Biochemist: The target is a BolA-like protein from Pseudomonadota, with this sequence: MSHTPTLERISQALEPIFPIELRFTDYTRPEAGRAPAAGSLYHLFVISRRFEGLPKIDRHRIVYEYLKPFIGHGIHNINMTLLAPSESRH

The starting minibinder is: MKKLTLFLWYDEKSGEPRPSIDSDLDLDIVNEVHFKIKRFVEEKGLNAFDVKEIRKFLKSLGYEAEFFYL

Modelled complex:
């Protein structure tokens, strides 16, 4: 049995930033027991108007505040791609 | 040289320093880099706050990294 964070739970936690796009992918590799202390690894991709005009550091702080209930409690490692809508058209 | 931004934070509940990578690179590349960092720090007895060593390691792999504390 595992307490794996789901896209649904992450989406609910991030509702306050009204994601235009949200993807949450599990990259936790068992590595056949060679990564015993690694824990989970996820990637979060978010496009939100709330990021427009903000430097990356502020975007990450906003997201970490909403995801704190999961971090250390199912999410051990997470990489993030946090874009404003204007940045996703390249 | 490829650019990476690492956001460093301290998990107050577990006491473990952790990195988060934000980059324009392909997702599979970013996750591979994350695993390489984890292996590097484990092998050297370091942690995610050892930015000087991690920067040097990433530079040897062709990445220019900048670091921010959350």
């Amino acid at each position: 049995m595992s307490h794996t964070p789901t896209l649904e739970r992450i989406s609910q936690a991030l509702e306050p930033i009204f994601p235009i796009e949200l993807r949450f992918t599990d990259y936790t590799r068992p590595e056949a027991g060679r990564a015993p202390a690694a824990g989970s690894l996820y990637h979060l991709f978010v496009i939100s108007r709330r990021f427009e005009g903000l430097p990356k550091i502020d975007r990450h702080r906003i997201v970490y505040e909403y995801l704190k209930p999961f971090i250390g409690h199912g999410i051990h490692n997470i990489n993030m791609t946090l874009l404003a809508p204007s940045e996703s058209r390249h | 040289m490829k650019k990476l931004t690492l956001f460093l934070w301290y998990d107050e509940k577990s006491g473990e320093p952790r990195p988060s990578i934000d980059s324009d690179l392909d997702l599979d590349i970013v996750n591979e880099v994350h695993f390489k960092i984890k292996r590097f720090v484990e092998e050297k007895g370091l942690n995610a706050f050892d930015v000087k060593e991690i920067r040097k390691f990433l530079k040897s792999l062709g990445y220019e990294a900048e670091f921010f504390y959350l």

Structural biologist: Every structure and binding outcome we discuss is a computed prediction, not a measurement.

Biochemist: The first variant of the binder is D11S+K13H+D22S+H34Q. What do the original residues touch, and what happens?

Structural biologist: D11 grazes target I71 and G72, K13 rests on target H73, D22 has a salt bridge to target K56 and a hydrogen bond to H60, and H34 hydrogen-bonds to target N79. The set is expected to hurt. S11 meets I71, H13 bonds to H73 and Q34 switches to target N77, but S22 loses both of aspartate's bonds. A backbone bond between binder I21 and target M80 also goes. These losses probably outweigh the gains.

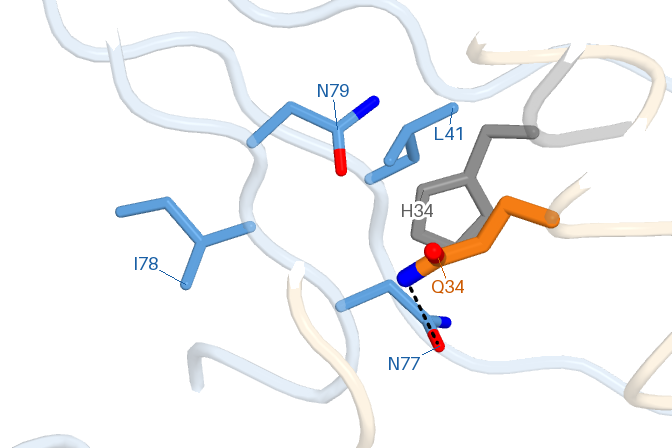
H34Q near target L41, N77 and N79, with the old side chain gray, the new one orange and target residues blue. Only one of the repeated predictions is pictured each time, with dashes for its possible hydrogen bonds; only those that persist from model to model count as bonds in the text.

Biochemist: What about W9F?

Structural biologist: W9, on the binder's first strand, lies against target Y64 and I71. Phenylalanine is expected to help, making this the best design so far. It keeps both contacts, while binder E12 now reaches the same pair and binder K13 meets target G72. The smaller ring may let the neighboring loop settle closer.

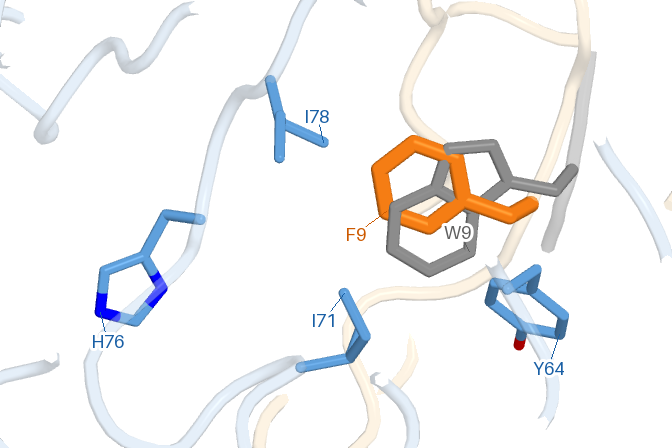
W9F with target Y64, I71, H76 and I78.

Biochemist: With F9 carried forward, how does V30T fare?

Structural biologist: V30, on the binder's first helix, sits against target N79. This replacement is expected to hurt. Threonine only brushes N79, and binder E12 loses its new contacts. The shapes are similar, so trading a methyl for a hydroxyl is the likely problem.

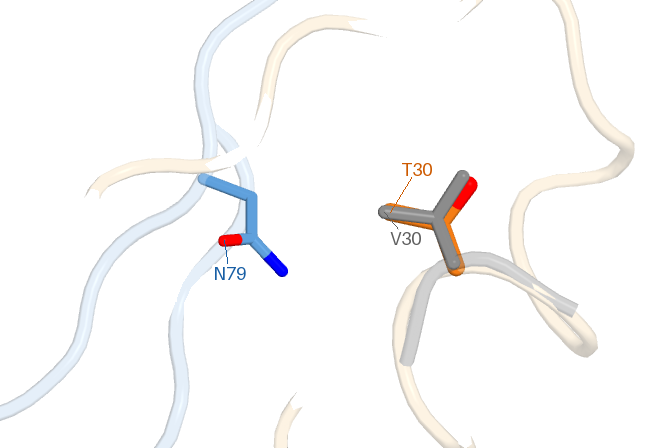
V30T beside target N79.

Biochemist: And V30S?

Structural biologist: Replacing that same valine against target N79 with serine is expected to hurt badly. No reliable bound arrangement emerges, so I can't describe new contacts. Serine is both polar and smaller, which suggests this position needs nonpolar bulk.

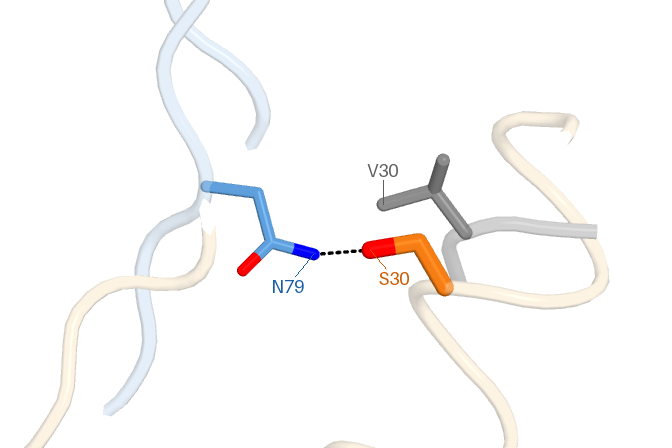
V30S beside target N79.

Biochemist: What does D22G+L27A+K38Y do?

Structural biologist: D22 bonds to target K56 and H60, L27 leans on target Y27 and H43, and K38 skims target A37 and N77. Together the replacements are expected to hurt. A27 keeps its partners, Y38 hydrogen-bonds to N77, and binder S23 gains bonds to target M80 and T81. Glycine, however, gives up aspartate's bonds and may loosen the binder's second strand, though its share isn't isolated.

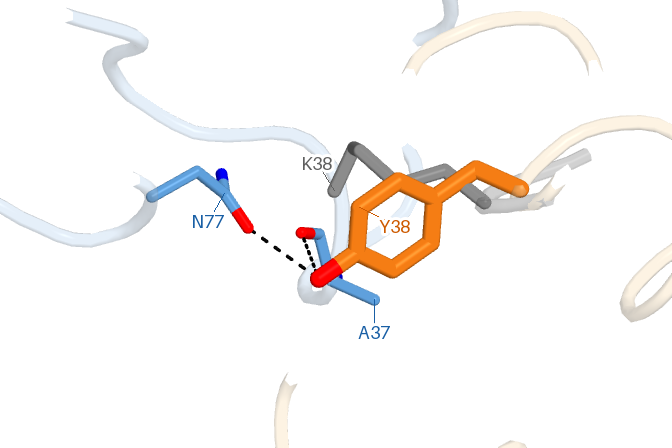
K38Y with target A37 and N77.

Biochemist: How about N31E?

Structural biologist: N31, on the first helix, touches target Y27 and L41. Glutamate is expected to hurt. It touches the same pair, while binder E12 lets go of target Y64 and I71. The local contacts don't explain the result, although a charge beside those largely nonpolar side chains could be costly.

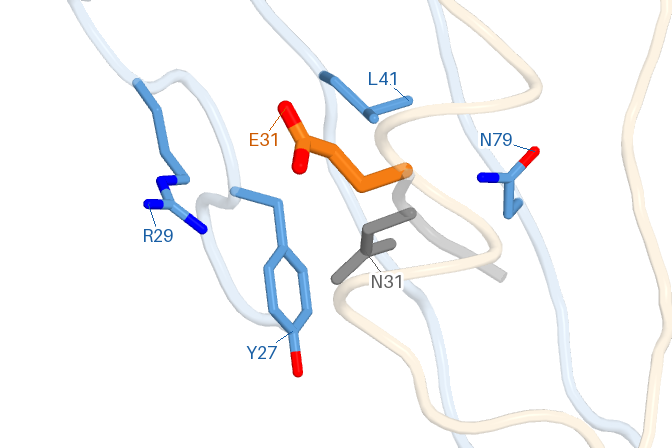
N31E among target Y27, R29, L41 and N79.

Biochemist: What happens with I21Y+E32Q+F35W?

Structural biologist: I21 runs along target N79 and M80, E32 forms a salt bridge with target R29, and F35 covers target L41. This variant is expected to hurt a great deal. Y21 still pairs with the target's strand, but neither Q32 nor W35 holds a lasting contact. Binder D28 takes over the bridge to R29, apparently too little to compensate for that stretch of helix losing its grip.

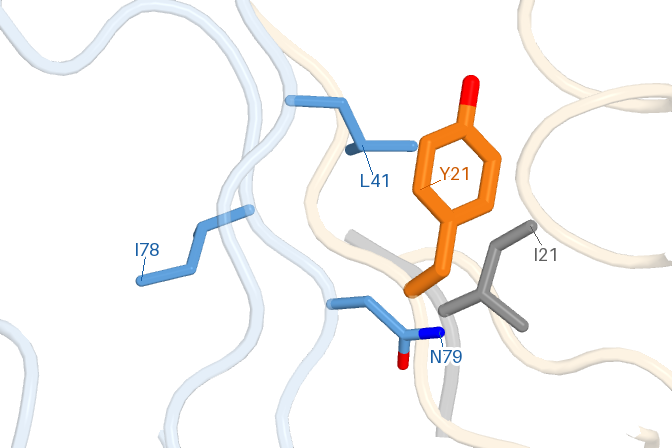
I21Y with target L41, I78 and N79.

Biochemist: And F7N, on the first strand?

Structural biologist: F7 spreads across K56, I57 and H60 on a target helix. Asparagine is expected to hurt. It hydrogen-bonds to H60 but leaves the other two, and binder D22 no longer nestles against K56. The new bond seems a poor exchange for a broad nonpolar surface.

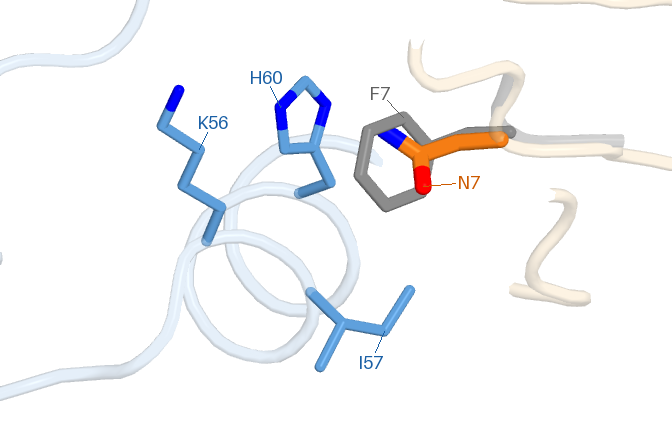
F7N facing target K56, I57 and H60.

Biochemist: What comes of I21V+E32D+F35Y+F68M?

Structural biologist: I21 contacts target N79 and M80, E32 pairs with target R29, F35 touches target L41, and F68 touches target I57. The combination is expected to hurt. D32 and M68 keep their partners, and Y35 adds a hydrogen bond to R29's backbone. But V21 loses its packing against N79 and its backbone bond to M80, and binder D22 loses its bond to target H60. Poorer strand pairing is a plausible cause.

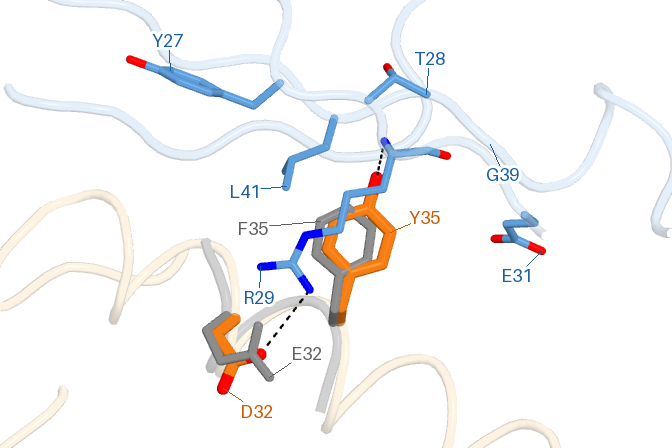
F35Y and E32D near target Y27, R29 and L41.

Biochemist: What if the replacement is F9L?

Structural biologist: F9 lies against target Y64 and I71, and leucine there is expected to hurt. It holds only Y64, and the neighboring contacts that arrived with phenylalanine disappear. A flat ring probably spans this patch better than a branched chain.

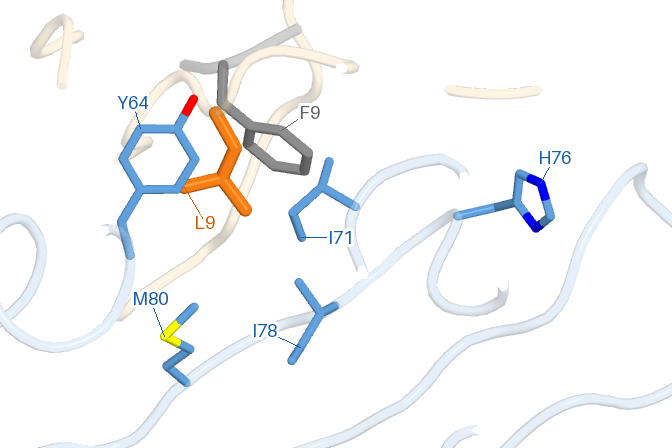
F9L with target Y64, I71, I78 and M80.

Biochemist: How does S14Y+L27E+F35Y+Y69R compare?

Structural biologist: S14, in a loop, has no stable partner. L27 touches target Y27 and H43, F35 touches target L41, and Y69 bonds through its backbone to target R61. These replacements are expected to help, and all four enter the best design so far. Y14 reaches target H76. E27 keeps leucine's contacts, adding a salt bridge to target R23 and a hydrogen bond to Y27. Y35 lies on L41 and target R29, bonding to the latter's backbone, while R69 keeps its backbone bond. The added contacts probably contribute together. Binder E12 loses its contacts here too, so they appear dispensable.

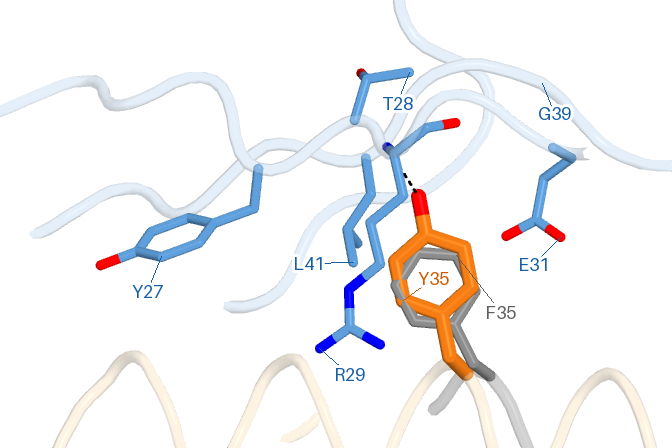
F35Y with target Y27, R29 and L41.

Biochemist: From that design, what does K38I do?

Structural biologist: K38 now hydrogen-bonds to the backbone of target A38. Isoleucine is expected to make little difference, so lysine stays. I38 rests against A38 and target N77, perhaps an even trade of a bond for packing.

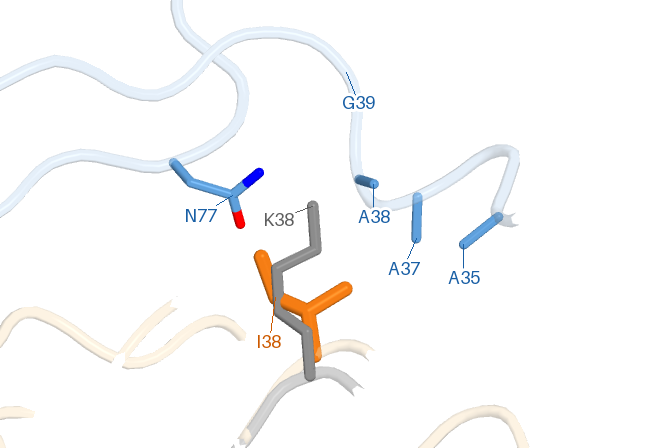
K38I near target A37, A38, G39 and N77.

Biochemist: And F9Y+D11A+R18F+I21E?

Structural biologist: F9 touches target Y64 and I71, D11 also meets I71, R18 lies on target H76, and I21 pairs with target N79 and M80. The variant is expected to hurt. Y9 adds a bond to H76's backbone, but A11, F18 and E21 make only glancing contact. Lost strand pairing at position 21 is again a suspect, as is the lost packing on H76.

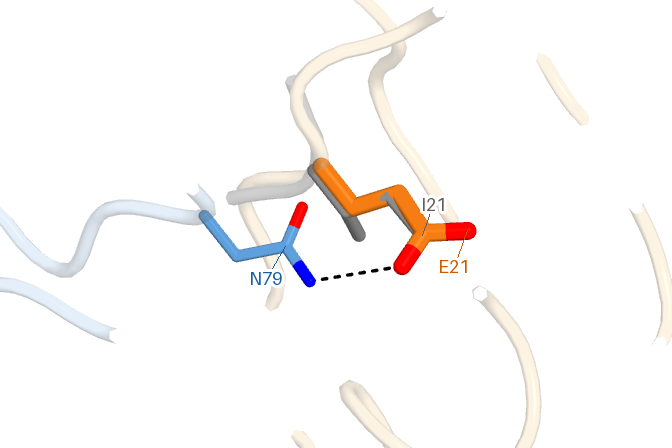
I21E beside target N79.

Biochemist: What is predicted for S20F+E27P+Y35N+K38I?

Structural biologist: S20, Y35 and K38 bond to the backbones of target I78, R29 and A38 respectively, and E27 bonds to target R23 and Y27. This set is expected to hurt severely. All those bonds go, as does binder I21's bond to target M80, although F20 contacts I78 and M80, and N35 and I38 both reach A38. Phenylalanine may crowd the paired strands, and proline may disturb the helix, but the effects can't be separated.

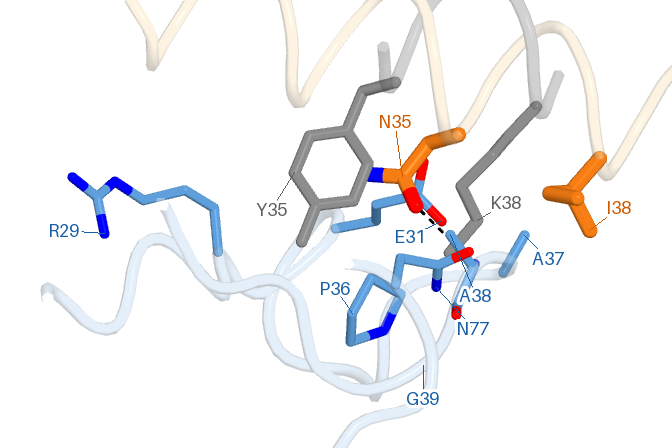
Y35N and K38I near target R29, E31, A37 and A38.

Biochemist: What about Y35N alone?

Structural biologist: Y35 covers target R29 and L41 and bonds to R29's backbone. Asparagine by itself is expected to hurt. It finds the backbone of target Y27 but covers neither side chain, suggesting that the ring's packing matters.

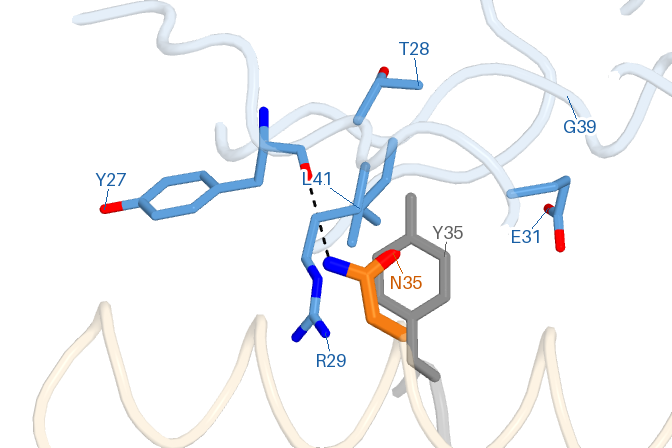
Y35N with target Y27, R29 and L41.

Biochemist: And Y35H?

Structural biologist: Starting from the same tyrosine on target R29 and L41, histidine is expected to leave things about level, and tyrosine stays. H35 bonds to target Y27's backbone, as asparagine does, yet still covers R29 and L41. That supports the idea that a ring is the useful feature.

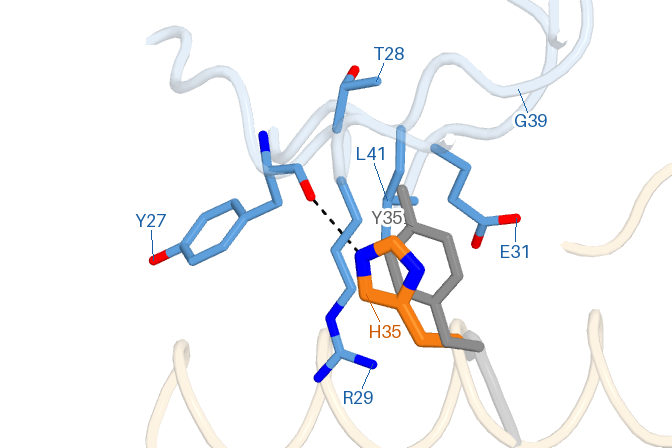
Y35H with target Y27, R29 and L41.

Biochemist: How does V30I turn out?

Structural biologist: V30 now touches target H43 and N79. Isoleucine is expected to help and joins the best design so far. It keeps both partners, while binder H34 gains contact with target N77 and binder E42 forms a salt bridge with target R34. The extra carbon probably fills the space better, consistent with the poorer predictions for threonine and serine.

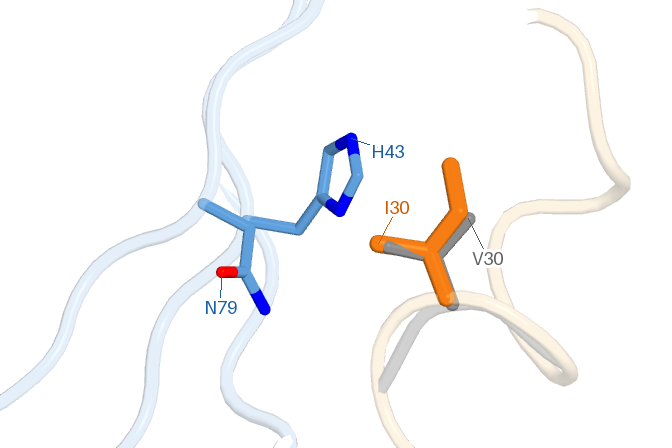
V30I with target H43 and N79.

Biochemist: With I30 in place, what does K13R+E27R+D28P+Y35F do?

Structural biologist: K13 touches target H73, E27 bridges to target R23, both E27 and D28 bond to target Y27, and Y35 bonds to the target backbone at Y27 and R29. The variant is expected to hurt greatly. R13 shifts to target G72, and R27 bonds to target H43 and T81, but the salt bridge is gone. P28 has no lasting contact, F35 keeps only its packing, and binder I30 loses both partners. Repulsion from R23 or strain from proline could be displacing the helix.

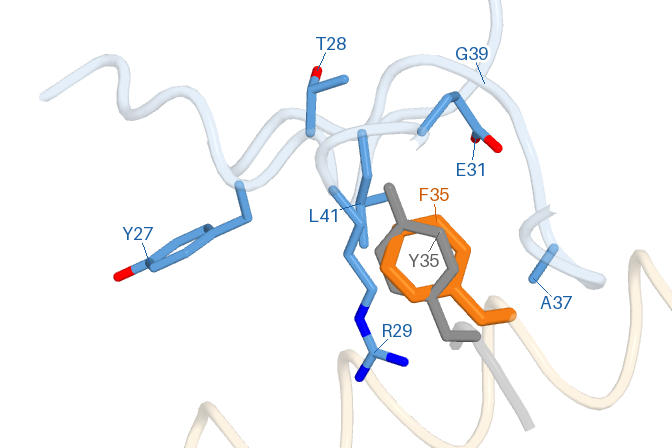
Y35F with target Y27, R29 and L41.

Biochemist: And Y10F+K38L+V41L?

Structural biologist: Y10 bonds through its backbone to target Y64, K38 now only grazes target G39 and N77, and V41 has no regular target partner. The trio is expected to help and is kept. F10 retains the backbone bond, L38 skims target A38 and N77, and the binder's L41 still lacks a partner. The contacts don't explain the gain; binder E42 even loses its salt bridge. Leucine's preference for helices might play a part.

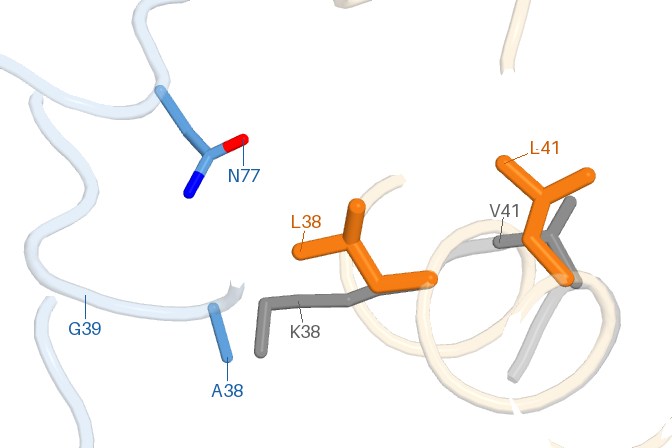
K38L and V41L near target A38, G39 and N77.

Biochemist: Which design is best overall?

Structural biologist: That one, which carries W9F+Y10F+S14Y+L27E+V30I+F35Y+K38L+V41L+Y69R. Relative to the start, these replacements are expected to help greatly, and the interface is predicted with confidence. Its sequence is: MKKLTLFLFFDEKYGEPRPSIDSDLDEDIINEVHYKILRFLEEKGLNAFDVKEIRKFLKSLGYEAEFFRL

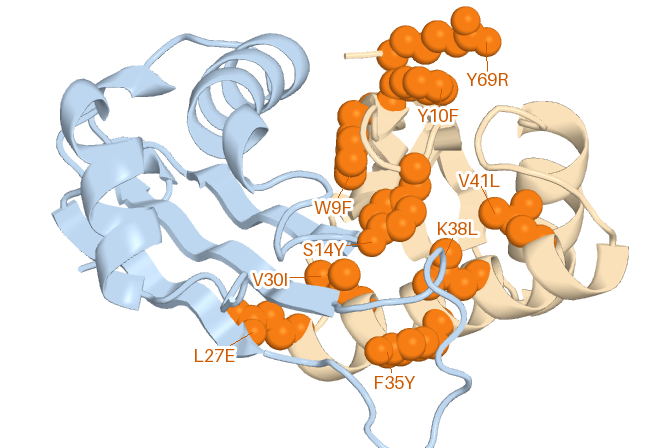
The final complex, with the target pale blue, the binder pale orange and side chains that differ from the start as orange spheres.

Biochemist: So what does this target want from a binder?

Structural biologist: The predictions favor a binder strand paired with target I78 to M80, with serine at 20, isoleucine at 21 and an aspartate at 22 reaching target K56 and H60. Every variant that alters those positions fares worse, though always with other replacements present. Beside that strand, they favor phenylalanine at binder position 7, over target K56, I57 and H60, and at 9, against target Y64 and I71.

On the binder's helix, they favor nonpolar bulk at 30 against target H43 and N79, with isoleucine the best of those tried. Position 31 does better with asparagine than glutamate, and 35 suits a ring, tyrosine or histidine, over target R29 and L41. Glutamate at 27 facing target R23 and tyrosine at 14 on target H76 look useful, but neither is tested alone. Position 38 is more tolerant.

They argue against small polar residues at 30, against giving up the rings at 7, 9 or 35, and, less certainly, against proline at 27 or 28. At 7 and 35, a new hydrogen bond is not predicted to repay the packing it displaces.